Substitutions in a nanobody against a GIY-YIG nuclease

Target, a GIY-YIG nuclease: MTKIIGTYKIINKKTQKYYYGSSKNIYVRIIQHKSQLKNNKHHCVYLQNSYNKYGKDSFYYEIDKICNDIDDALKQEQYVIDNNKENLYNISKLTSGGDIITNHPNREQILRKIKESRN

Starting nanobody, numbered sequentially along the chain: EVQLQASGGGLVQPGGSLRLSCAASGITVSDYDTSWYRQAPGKQREVVATIFRSGIPAYQDSVEGRFTISRDMAKNTVYLQMNSLKPEDTAVYFCNADNPDDPDGDYWGQGTQVTVSS

Predicted structure:
């Protein structure tokens, strides 16, 4: 099976801080993250800054949960973000308007696509 | 009918090069995220490279710097240029086109064999 729906982590080995995400295709999303971080174009400023500071070799990637559909993966992402605020790159210390998913527009675009496909 | 025709595989010595082609019909490649996957004997299929609709590429760590994914809009074709080939690159390679806006818009080509041996 080449496509896996679920959740994943991008973990800094040195600090144990992590980015938590969900995707309809985890492996493609992971290589997208790697490309964005390498090119200093990642939407999560905290993760990008940490990547620039600690370097590529300080980070590793793992699948957290395999899910049956994207709605379950989004629920799991929500749960982790609610319960791990101090260790997450996803949550900016700057005011973001209270949204618990990411502060980056790419997450919103993904959510809109899911809503459109359900209708 | 959507078709993805993968070609360009073959037998090559270590250090050699091959270019894989994925010619698409029934879709426009720029509307899709297009990926190359590979499957070695006894292993699961894994993504090797993706060119996103934006034109931005991404690569698996093991091939970055050696492989280049690109597309030719006039020929509606996606390429994987594979340089500095290693025996570990031996696999059947498949192309995939996925429309992130349409969960039913996910298409696969037939595989093309790449064999790297002395």
């Amino acid at each position: 099976m080449t496509k896996i729906i679920g959740t994943y982590k991008i973990i800094n080995k040195k600090t144990q801080k992590y980015y938590y995400g969900s995707s309809k295709n985890i492996y493609v999303r992971i290589i997208q993250h790697k490309s964005q971080l390498k090119n200093n174009k990642h939407h999560c400023v905290y993760l990008q800054n940490s990547y620039n500071k600690y370097g590529k070799d300080s980070f590793y990637y793992e699948i957290d949960k395999i899910c049956n559909d994207i709605d379950d993966a989004l629920k799991q992402e929500q749960y982790v973000i609610d319960n791990n605020k101090e260790n997450l790159y996803n949550i900016s210390k700057l005011t973001s308007g209270g949204d618990i998913i990411t502060n980056h527009p790419n997450r919103e675009q993904i959510l809109r696509k899911i809503k459109e496909s359900r209708n | 009918e959507v078709q993805l025709q993968a070609s360009g595989g073959g037998l090559v010595q270590p250090g050699g090069s091959l270019r894989l082609s994925c010619a698409a019909s029934g879709i426009t490649v720029s509307d899709y995220d297009t990926s190359w996957y590979r499957q070695a004997p006894g292993k699961q299929r894994e993504v090797v490279a993706t060119i996103f609709r934006s034109g931005i590429p991404a690569y698996q760590d093991s091939v970055e710097g050696r492989f280049t994914i690109s597309r030719d809009m006039a020929k509606n074709t996606v390429y994987l240029q594979m340089n500095s080939l290693k025996p570990e690159d031996t696999a059947v390679y498949f192309c995939n086109a996925d429309n992130p806006d349409d969960p039913d818009g996910d298409y696969w080509g037939q595989g093309t064999q790449v064999t790297v041996s002395s």

All structures and binding effects here come from computation, not experiment.

Round 1. The nanobody takes S35->D in CDR1 and D101->L in CDR3. Its S35 only grazes target V28, and D101 has no steady partner. The result is a large predicted loss, with no reliable binding pose. A new charge beside a hydrophobic valine could be costly, but the two substitutions cannot be separated. The starting sequence remains the working design.

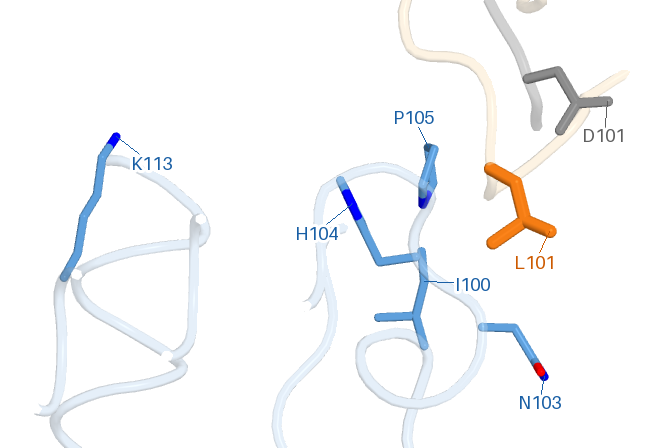
D101->L with target I100, N103, H104, P105 and K113; the old side chain is gray, the new one orange and the target's residues blue. These views use one predicted model apiece and draw its polar contacts as dashes; the text goes by what most predictions agree on, which may be fewer bonds.

Round 2. S35->G comes with two CDR2 substitutions, F52->Y and A58->Y. Nanobody S35 brushes target V28, F52 packs against target V28 and Q32, and A58 rests on target I31. Together they give a large predicted loss and are dropped. The model cannot place this variant with confidence, perhaps because an added hydroxyl at 52 or a whole ring at 58 disturbs the packing on the target helix.

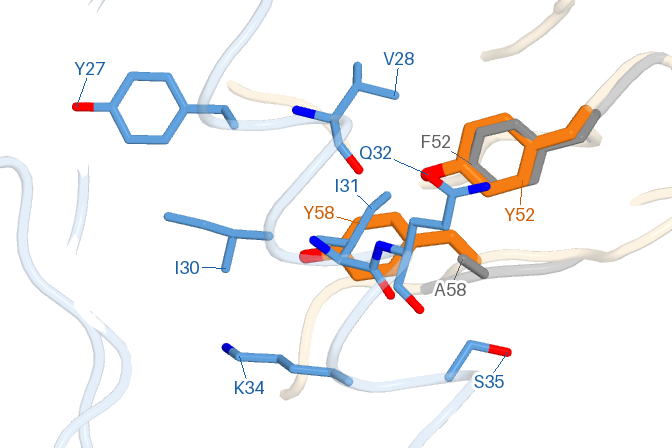
F52->Y and A58->Y overlaid on the earlier pose, with target V28, I31, Q32 and S35.

Round 3. A58->G removes the methyl touching target I31, while D98->L in CDR3 removes a salt bridge to target K3. The predicted loss is large, so neither is kept. No dependable pose emerges. Two contacts are given up at once, and either could matter.

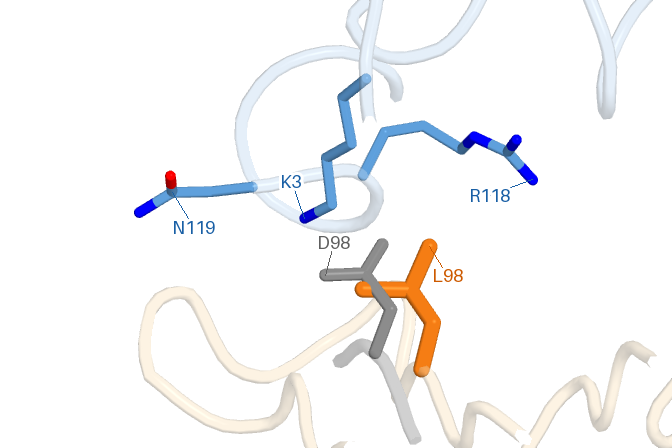
D98->L with target K3, R118 and N119.

Round 4. This round combines S35->F, Y59->L and D98->E. Nanobody S35 and Y59 (CDR2) lightly touch target V28 and I31, respectively, and D98 pairs with target K3. A large predicted loss follows, leaving the working design unchanged and the variant without a clear pose. Glutamate preserves the charge, so crowding by phenylalanine is one plausible cause, though nothing isolates it.

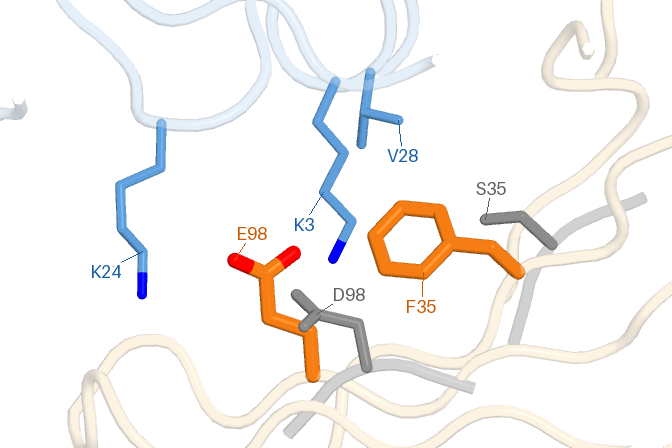
D98->E and S35->F with target K3, K24 and V28.

Round 5. P57->L changes a CDR2 residue whose backbone hydrogen-bonds to target S35. It brings a predicted loss and is set aside. The pose becomes uncertain. Leucine can make the same backbone bond, so the cost may lie in giving up proline's rigidity in this version of the loop.

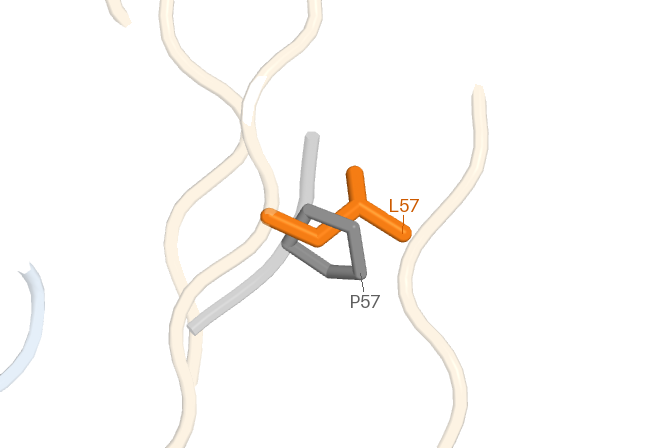
P57->L, with no target residue close enough to be drawn.

Round 6. R53->V and I56->L both fall in CDR2, where neither old residue holds a steady contact with the target. The pair yields a predicted gain and becomes the working design. V53 still has no partner, but L56 now packs against target S35. Leucine branches farther from the backbone than isoleucine, which may help it reach the helix, although removing the arginine could also contribute.

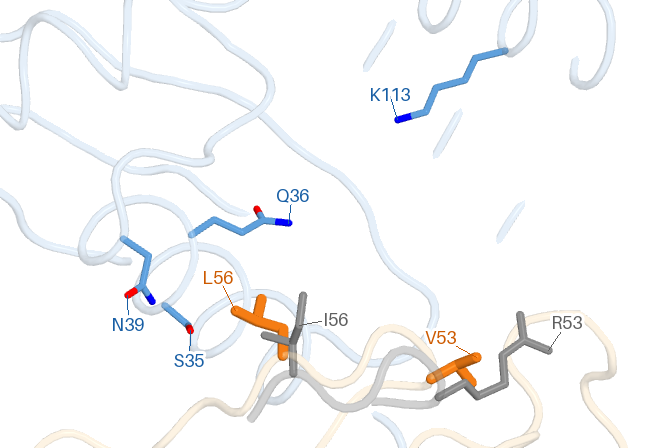
I56->L and R53->V with target S35, Q36, N39 and K113.

Round 7. Y59->H alters a glancing contact with target I31, and D106->S in CDR3 replaces an acid that forms a salt bridge with target K3. Predicted binding is essentially unchanged, and the working design stays as it is. H59 still skims target I31, while S106 hydrogen-bonds to target K3. A neutral polar partner seems adequate here, possibly because nanobody D98 still supplies a negative charge.

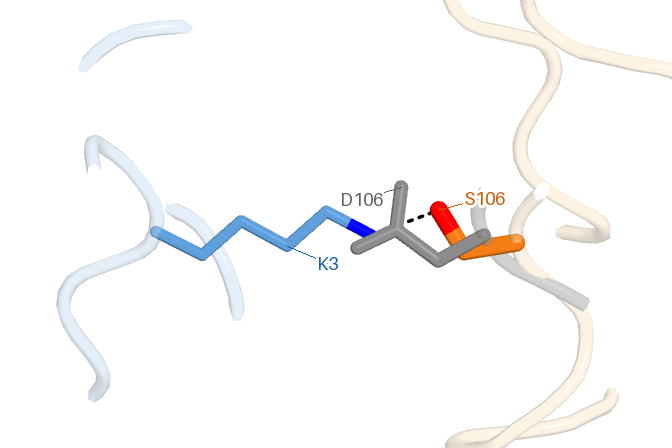
D106->S with target K3.

Round 8. Three CDR2 substitutions arrive together: F52->N, L56->A and A58->I. The old residues lie against the target helix, F52 on V28 and Q32, L56 on S35, and A58 on I31. The variant is discarded after a large predicted loss. It has no trustworthy pose. Shrinking two hydrophobic side chains while enlarging a third probably spoils the fit.

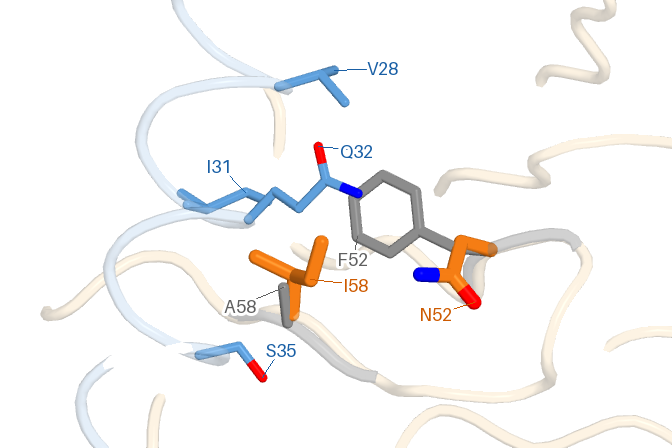
A58->I and F52->N overlaid on the earlier pose, with target V28, I31, Q32 and S35.

Round 9. T50->Y changes a CDR2 threonine that sits just within reach of target V28 and I31. On its own it causes a large predicted loss and is not kept. The complex is no longer modelled confidently, suggesting that this light contact leaves too little room for an aromatic ring.

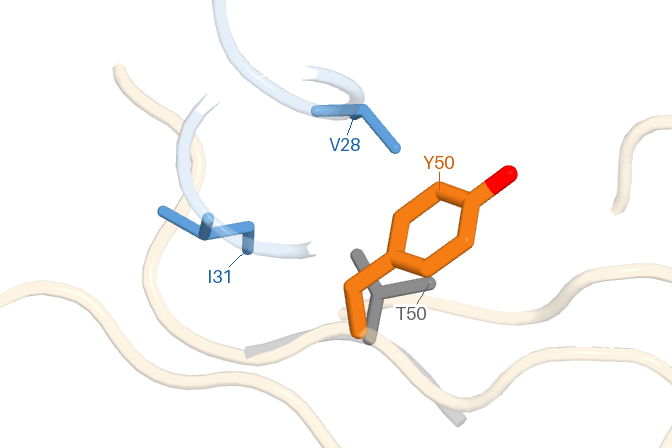
T50->Y overlaid on the earlier pose, with target V28 and I31.

Round 10. D98->W replaces one of the CDR3 acids paired with target K3. This is a predicted gain, and it is carried forward. The pose shifts, W98 packs against target K3, K24 and N25, and nanobody N96 picks up a hydrogen bond to target K3. Lysine has a long hydrocarbon stem beneath its charge, and a broad indole ring lying against such stems may be worth more than the salt bridge it displaces.

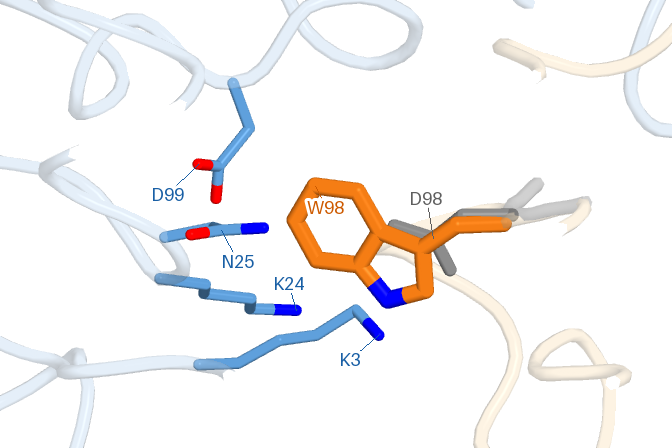
D98->W with target K3, K24, N25 and D99, the two designs superimposed.

Round 11. Next is D101->P. In the current pose, nanobody D101 lies against target L111, near the target's C-terminal end. The predicted loss is large, and the aspartate stays. No convincing pose is found. Proline restricts the backbone and lacks an amide hydrogen, which may distort CDR3.

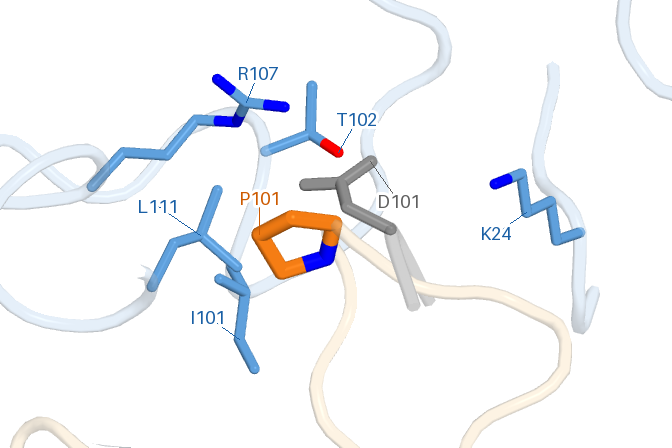
D101->P overlaid on the earlier pose, with target K24, I101, R107 and L111.

Round 12. D33->Y in CDR1 is paired with A58->I. Nanobody D33 contacts target I100, and A58 contacts target I31. They produce a large predicted loss and go no further. With no reliable pose to inspect, excess bulk at either site is only a guess. Every variant that changes A58 has fared badly, but each carries other substitutions too.

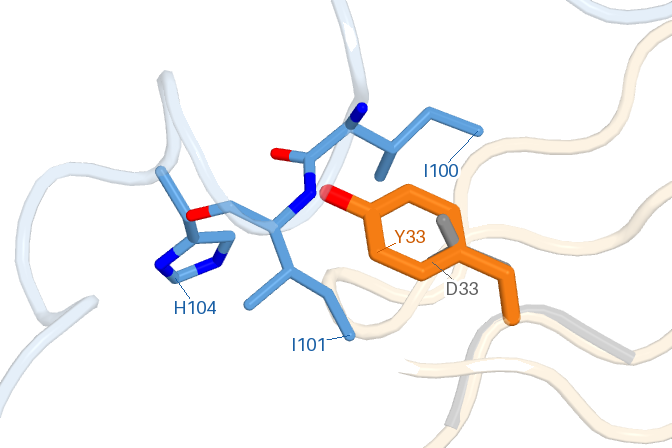
D33->Y overlaid on the earlier pose, with target I100, I101 and H104.

Round 13. D31->E in CDR1 joins N99->L and D102->S in CDR3. Nanobody D31 and D102 form salt bridges with target K113 and R118, respectively, while N99 packs against target I101 and I114. The outcome is a large predicted loss, so the working design stands. The variant's placement is unresolved. Leucine looks suited to two isoleucines, but altering one salt bridge and removing another may outweigh any benefit.

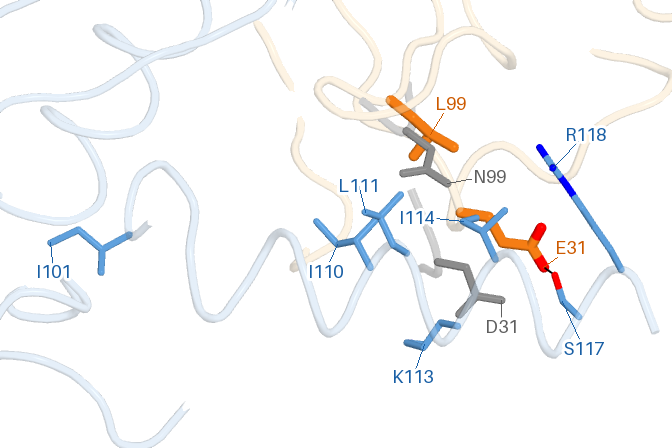
N99->L and D31->E with target I101, K113, I114 and R118.

Round 14. P57->A returns to the residue whose backbone bonds to target S35. Alanine gives a large predicted loss and is rejected, with no firm pose. As in round 5, replacing the proline alone may loosen the loop that presents this hydrogen bond.

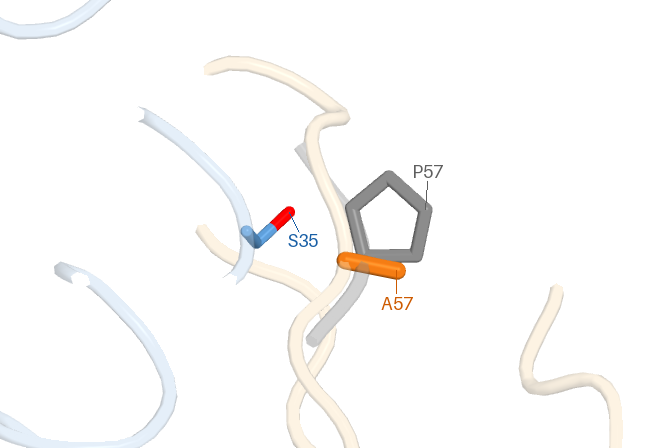
P57->A overlaid on the earlier pose, with target S35.

Round 15. The substitutions are D31->F, Y32->G and D101->R. Nanobody D31 pairs with target K113, Y32 in CDR1 has no lasting contact, and D101 touches target L111. A large predicted loss rules out the set, and the model settles on no clear pose. Trading two acids for a ring and a positive charge may suit this lysine-rich target poorly, and glycine could also loosen CDR1.

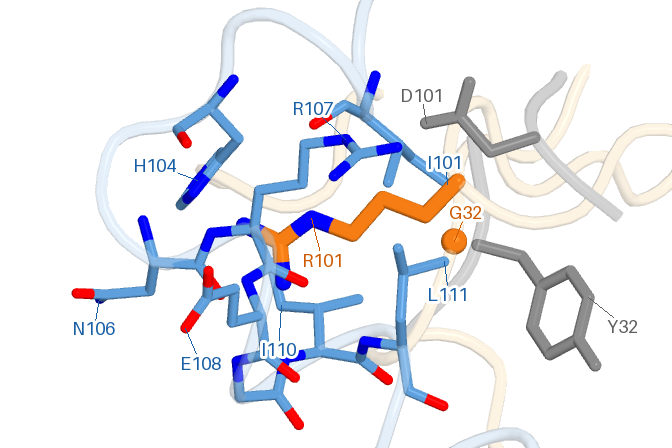
D101->R and Y32->G overlaid on the earlier pose, with target H104, R107, E108 and L111.

Round 16. F52->W is combined with D104->W in CDR3. Nanobody F52 now packs against target V28, Q32 and I100, whereas D104 only grazes target R118. Again the predicted loss is large, and nothing is retained. The pose is unreliable. An indole may not fit where the phenyl ring sits, though the second tryptophan could equally be responsible.

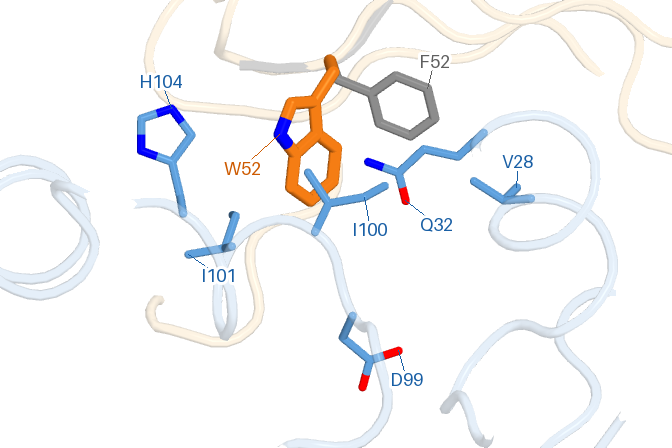
F52->W overlaid on the earlier pose, with target V28, Q32, I100 and H104.

Round 17. N96->L changes the CDR3 asparagine that hydrogen-bonds to target K3. This single substitution brings a large predicted loss, so N96 stays. No confident pose remains. Leucine is similar in size but cannot accept a hydrogen bond, which suggests the lysine's charged tip needs a polar partner here.

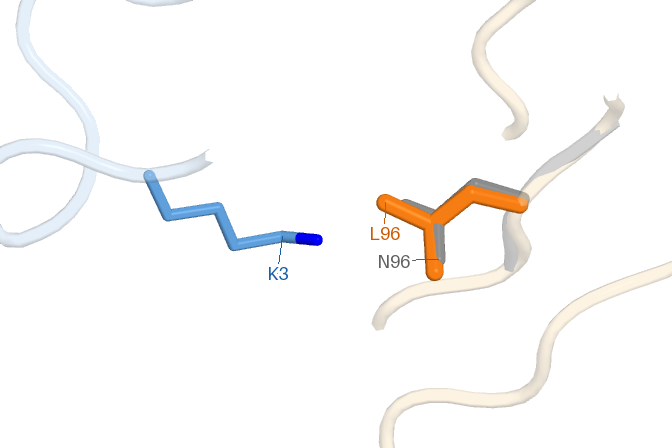
N96->L overlaid on the earlier pose, with target K3.

Round 18. S54->N and P57->L in CDR2 come with D104->N. Nanobody S54 and D104 make only faint contact with target H104 and R118, respectively, and the P57 backbone bonds to target S35. The combination earns a predicted gain and becomes the working design. The pose shifts: L57 keeps the backbone bond, neither asparagine has a steady partner, and nanobody T50 stops packing on target V28. These contacts do not explain the gain. Since P57->L alone was a predicted loss in round 5, its effect may depend on the other substitutions present.

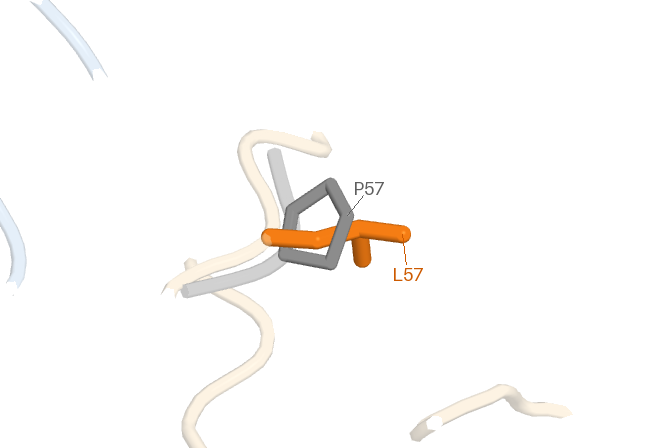
P57->L with the two designs superimposed and no target residue close enough to be drawn.

The round 18 design is the best overall, with a confidently modelled interface and a large predicted gain over the start. It carries R53->V, S54->N, I56->L, P57->L, D98->W and D104->N.

Final nanobody: EVQLQASGGGLVQPGGSLRLSCAASGITVSDYDTSWYRQAPGKQREVVATIFVNGLLAYQDSVEGRFTISRDMAKNTVYLQMNSLKPEDTAVYFCNAWNPDDPNGDYWGQGTQVTVSS

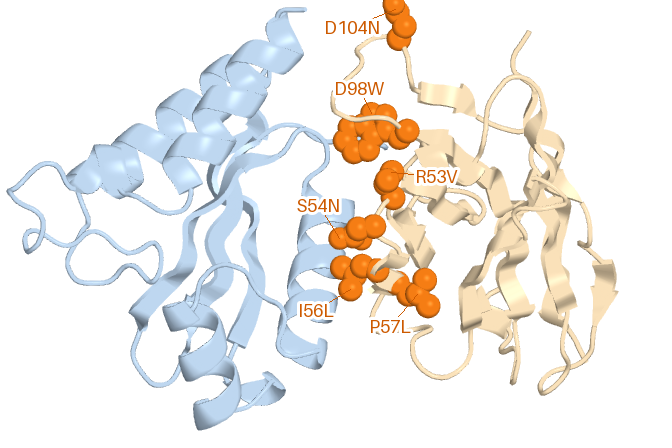
The final complex, with the target pale blue, the nanobody pale orange and the side chains that differ from the start as orange spheres.

On the target's helical face, the predictions favor hydrophobic side chains of closely matched size. Nanobody V47 covers target Y27, V28 and I31, F52 lies on target V28 and Q32, A58 on target I31, and L56 on target S35 and Q36. The backbone at nanobody position 57 bonds to target S35, while the framework acids D61 and E64 pair with target K34 and K38.

Around the target's N-terminus and nearby loop, they favor aromatic packing backed by polar partners. Nanobody W98 lies across target K3, K24 and N25, N96 and D106 engage target K3, and the P100 backbone bonds to target K24. Serine appears tolerable at 106, though it was tried only before W98 arrived. Framework Y37, R45 and W108 pack against target T2, with Y37 also bonding to target N25. The framework contacts were never varied, so their importance is inferred from the structure alone. Contacts with the target's C-terminal region do not persist in the final interface and are a weaker basis for design.

In the nanobody, the predictions argue against a bulky ring at 50, a nonpolar residue at 96, proline at 101 and replacing P57 in isolation. Changes at 35, 52 and 58 also deserve caution, although those predicted losses all come from combined substitutions.